Student: The target is a thioesterase domain-containing protein from Cuniculiplasma.

Target sequence: MSPESRLRTLIESDNFMKNFKIEILSEKNGEVKLKIILEDRFMRMGDVVNGGIIAGLFDISGALSVFTIPDVFNAFTLSLNVTFLTPLTGDYCIITSRVNREGGRHAFIEMSIDDQSDNTVATAHGIWAISR

Starting nanobody, numbered sequentially: EVQLVESGGGLVQAGGSLRLSCAASGFTSPPLAMTWYRQAPGKEREWVAAITLELKPLYADSVKGRFTISRDNSKNTVYLQMNSLKPEDTAVYYCNVLSSPRPSSYVFYWGQGTQVTVSS

Tutor: All structures and binding effects here are a prediction model's presumably reasonable guesses, not measurements.

Student: What happens in the first trial, with L98A and F108D in the binder's CDR3?

Tutor: Computed binding goes down sharply. Originally L98 rests against target L10, while F108 lies against target R6 and F67 and forms a backbone hydrogen bond with target F73. The variant has no reliable pose, but shrinking one hydrophobic side chain and making the other charged probably leaves this patch poorly covered.

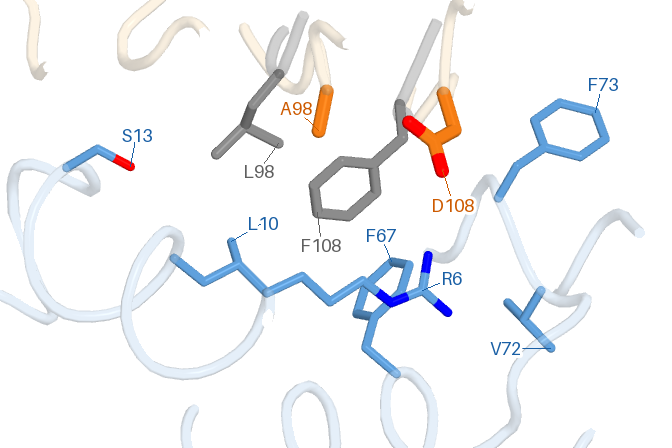
L98A and F108D are overlaid on the earlier pose near target R6, L10, F67 and F73, with old side chains gray, new ones orange and target residues blue. Each close-up shows one of several predicted models, with close polar atoms joined by dashes; the text goes by what most predictions agree on, which may be fewer bonds.

Student: What about L58Y in CDR2 with Y106S in CDR3?

Tutor: That is predicted to bind far worse. In the starting design, L58 touches target R8 and E12. Y106 covers target L10, M17 and F67 and hydrogen-bonds to target D14. Serine is probably too short for that job, though the model cannot place this variant confidently.

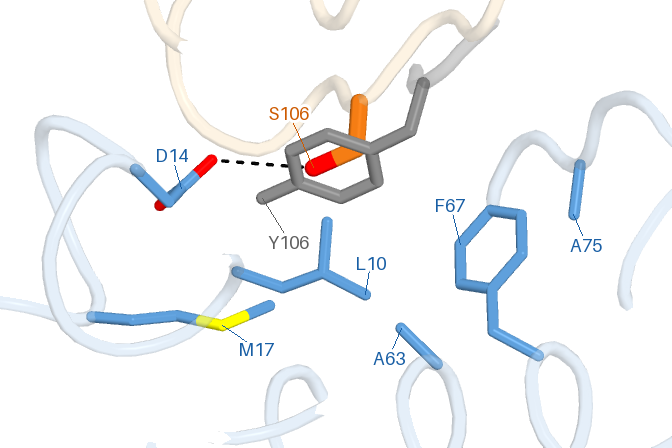
Y106S is shown with target L10, D14, M17 and F67.

Student: And L32P in CDR1 with Y106R?

Tutor: The predicted effect is positive, making this the best design so far. P32 settles against target S13, which leucine only grazes. R106 gives up target M17 but keeps L10, F67 and a backbone bond to A75, and forms a salt bridge with target D14. Arginine's long stem and charged tip plausibly suit a greasy patch beside an acid, though either mutation could be responsible. Elsewhere, binder W47 and Y59 gain contacts with target R8, while binder A50 leaves target T9.

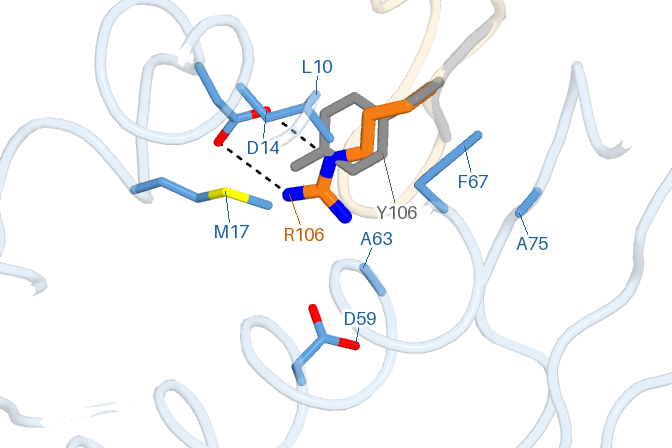
Y106R is shown with target L10, D14, F67 and A75.

Student: With those carried forward, what do R106F and F108W do?

Tutor: They give what is expected to be a much weaker binder. F106 reaches target M17 and W108 reaches target T9, but the salt bridge to target D14 disappears, along with the recently gained contacts to target S13 and R8. Extra aromatic surface apparently cannot make up for those losses.

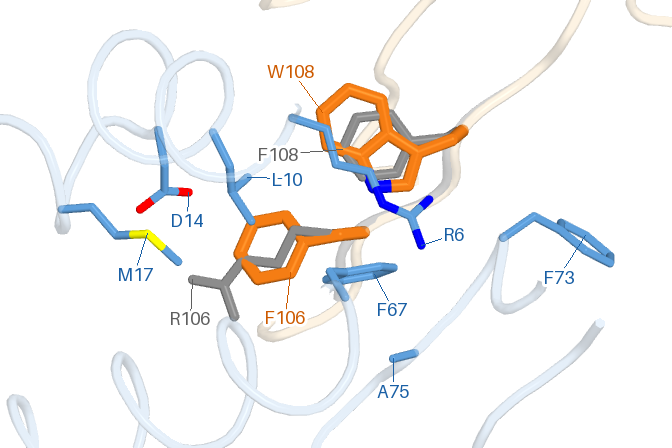
R106F and F108W appear beside target R6, L10, D14 and F67.

Student: How do V107I and F108Y in CDR3 fare?

Tutor: Computed binding falls steeply. I107 touches target N74 just as valine does. Y108 keeps target R6 and F67 but loses L10, which F108 touches in the best design so far. Binder Y59 also loses target R8, and binder A60 and D61 lose target E4. The added hydroxyl or methyl group may shift the whole nanobody.

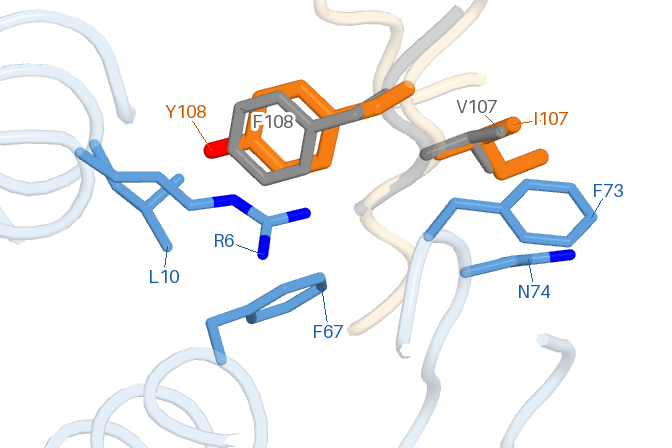
V107I and F108Y appear beside target L10, F67, F73 and N74.

Student: What if L98F accompanies F108W?

Tutor: The nanobody is far less likely to bind, by the model. L98 and F108 both meet target L10, so enlarging them together may crowd it. There is no dependable pose to confirm that.

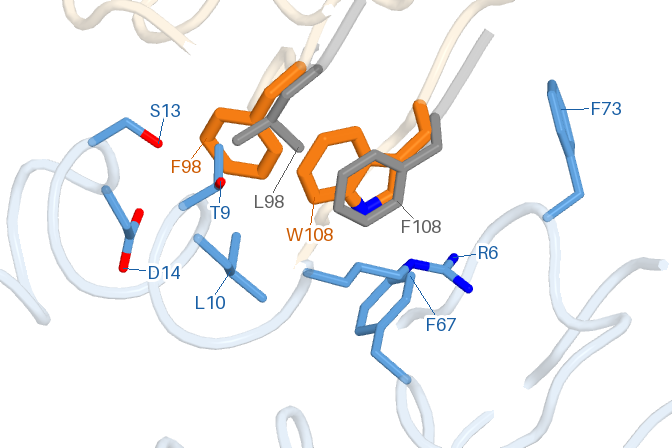
L98F and F108W are drawn with target R6, T9, L10 and F67.

Student: And R106M with F108Y?

Tutor: The predicted effect is strongly negative, and the new contacts are uncertain. Methionine resembles arginine's stem but has no charge to pair with target D14. That may matter, as may tyrosine's hydroxyl near the target's hydrophobic L10 and F67.

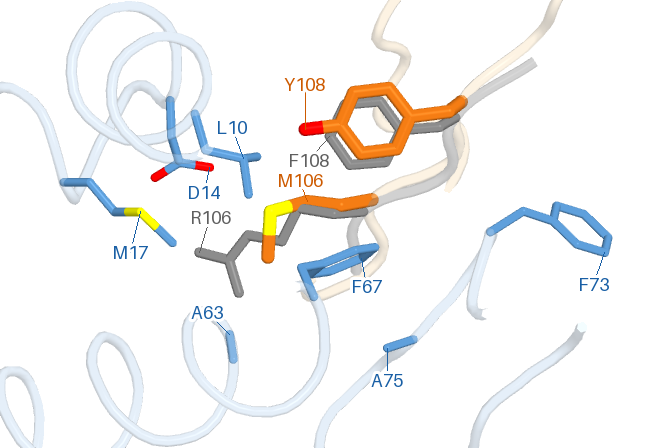
R106M and F108Y are drawn with target L10, D14, M17 and F67.

Student: What comes of T52L in CDR2 plus F108N?

Tutor: It is predicted to bind much worse, with no trustworthy placement. T52 sits against target S13, where leucine may be too bulky. Small, polar asparagine is also unlikely to replace a phenyl ring against target L10 and F67.

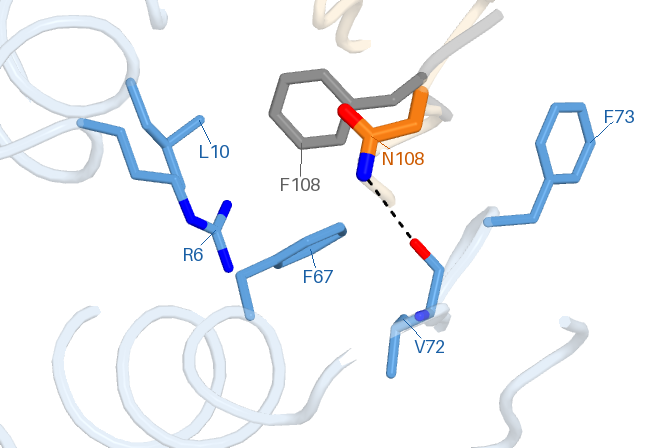
F108N is shown among target R6, L10, F67 and F73.

Student: How about the neighboring mutations R106H and V107R?

Tutor: Computed binding drops a long way. Histidine is shorter than arginine and mostly neutral, so it probably cannot sustain the salt bridge to target D14. An arginine next door, replacing the valine against target N74, does not appear to compensate, although the pose is unresolved.

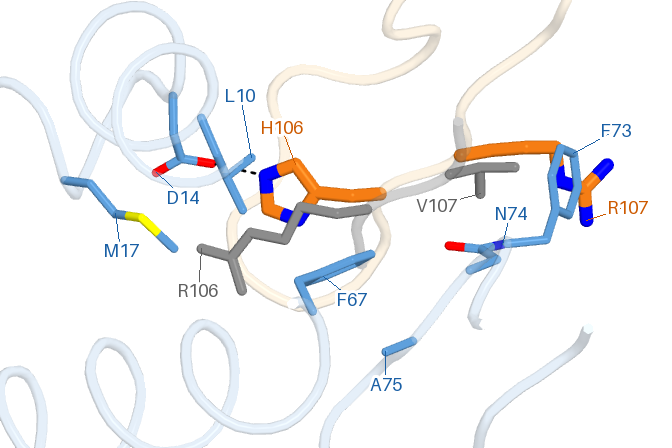
R106H and V107R are shown among target D14, F67, N74 and A75.

Student: What does the trial with L58W in CDR2 and R102Y in CDR3 show?

Tutor: This is expected to be a far weaker binder. L58 lies against target R8 and E12, whereas R102 only brushes target F76. Tryptophan may be too large for leucine's place, but without a credible pose that remains a guess.

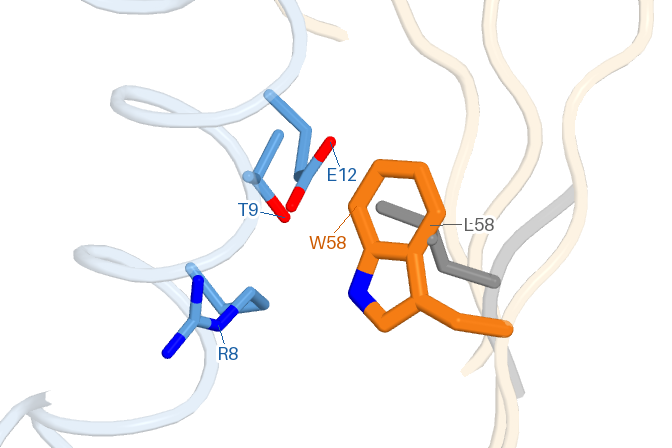
L58W appears with target R8, T9 and E12.

Student: And Y59N in CDR2 with S100K in CDR3?

Tutor: By the model, binding is much less likely, and no clear arrangement emerges. Y59 bonds to target R8 through its backbone, which asparagine could also do, and S100 hardly reaches target D14. These contacts do not explain the drop.

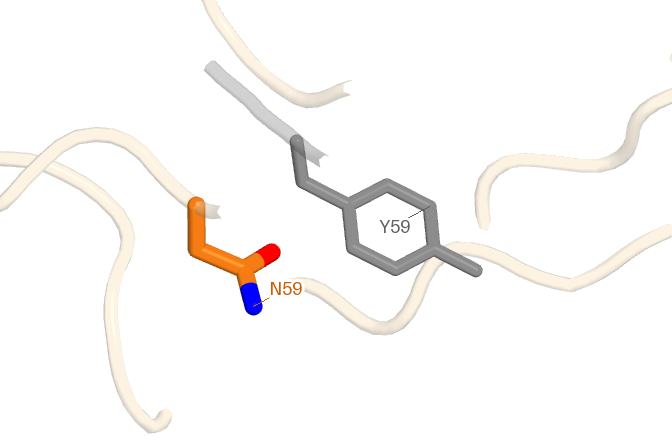
Y59N is shown with no target residue near enough to draw.

Student: What happens with P32R in CDR1 and S105M in CDR3?

Tutor: Computed binding goes up, and this becomes the best design so far. R32 trades proline's packing against target S13 for a hydrogen bond to that residue's backbone, despite approaching the similarly charged target K18. M105 lies against target F76, which serine only skims. A flexible hydrophobic chain suits an aromatic neighbor, but the two contributions cannot be separated.

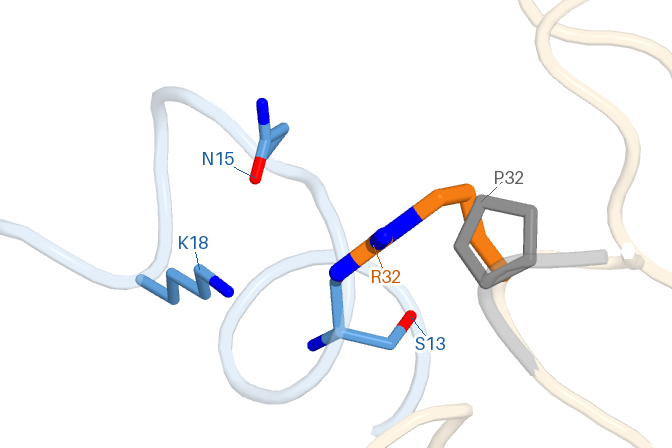
P32R appears with target S13, N15 and K18.

Student: Building on that design, what about T35L in CDR1 and L58K?

Tutor: The pair is predicted to bind far worse, leaving the pose in doubt. T35 has only a glancing contact with target T9, and leucine adds bulk there. K58 could pair with target E12, but might instead be repelled by target R8 and lose leucine's fit.

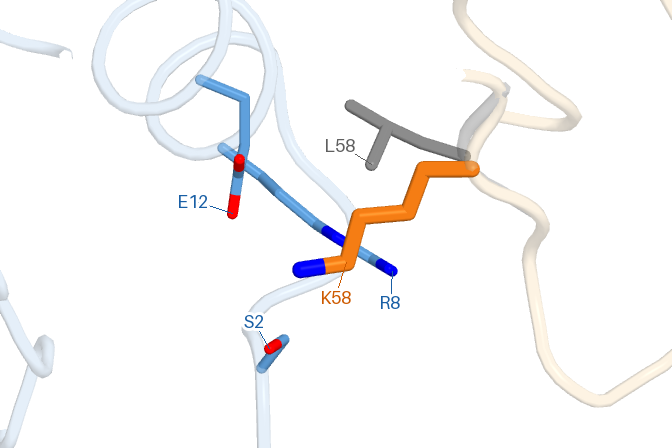
L58K is overlaid on the earlier pose near target S2, R8 and E12.

Student: How do R32L and M105I compare?

Tutor: Their predicted effect is large and negative. L32 cannot make arginine's hydrogen bond to target S13 and scarcely meets the target. I105 still touches target F76, so the lost bond is a plausible cause, though isoleucine's branched shape may also matter.

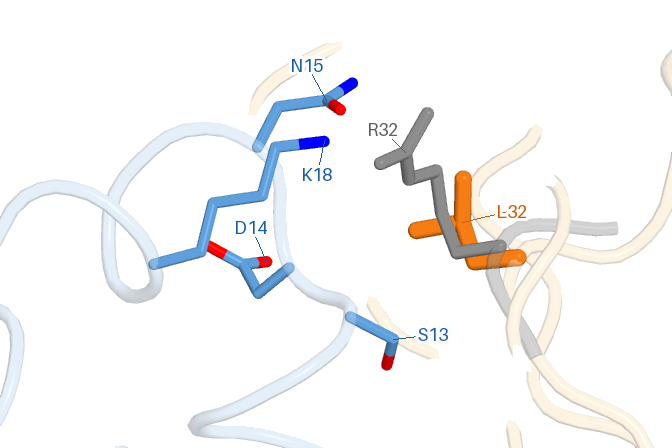
R32L is drawn beside target S13, D14, N15 and K18.

Student: And R32N with T35N, both in CDR1?

Tutor: Computed binding goes down greatly. N32 preserves the bond to the backbone of target S13, so that bond alone is not enough. N35 gains a hydrogen bond to target T9, while binder W47 loses its own, and both W47 and binder Y59 lose target R8. This rearrangement may cost more than it returns, even with binder L98 and Y109 newly touching target T9 and F73, respectively.

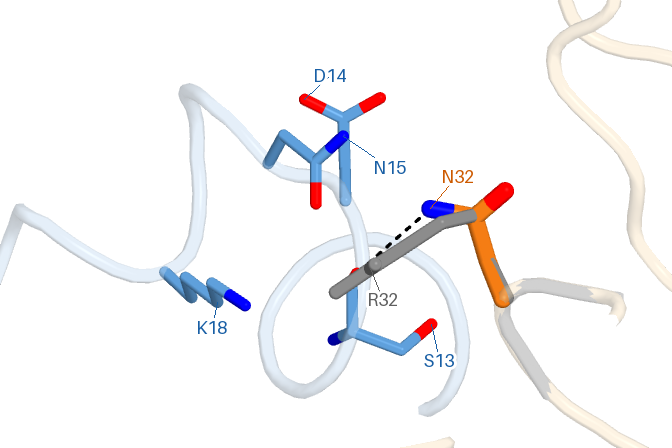
R32N is drawn beside target S13, D14, N15 and K18.

Student: Which design is best overall?

Tutor: The one carrying L32R, S105M and Y106R relative to the start, with position 32 changed by way of proline. It is predicted to bind far better than the starting nanobody, and its interface is modelled with confidence.

Its sequence is: EVQLVESGGGLVQAGGSLRLSCAASGFTSPPRAMTWYRQAPGKEREWVAAITLELKPLYADSVKGRFTISRDNSKNTVYLQMNSLKPEDTAVYYCNVLSSPRPSMRVFYWGQGTQVTVSS

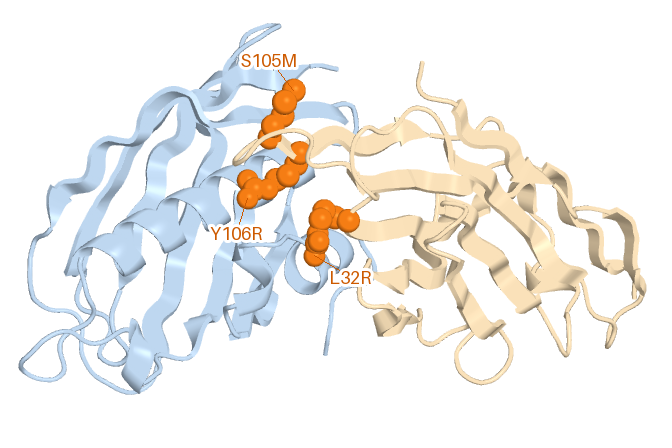
The final complex shows the target in pale blue and the binder in pale orange, with side chains that differ from the start as orange spheres.

Student: So what does this target want from a binder?

Tutor: The predictions favor a CDR3 that pairs its backbone with target F73 and A75 and covers the nearby hydrophobic surface. On the binder, that means leucine at 98, methionine at 105, valine at 107 and phenylalanine at 108, with arginine at 106 both packing and reaching target D14.

Outside CDR3, they favor binder R32 bonding to target S13, and framework W47 with L58 and Y59 holding the target helix around R8 and T9. Binder E54 and K56 add salt bridges to target K18 and E12, though neither is varied.

They argue against replacing binder F108 or L58, even with similar or larger side chains, and against giving up position 106's polar link to target D14. Since every mutation comes with a partner, these preferences for individual positions remain inferences.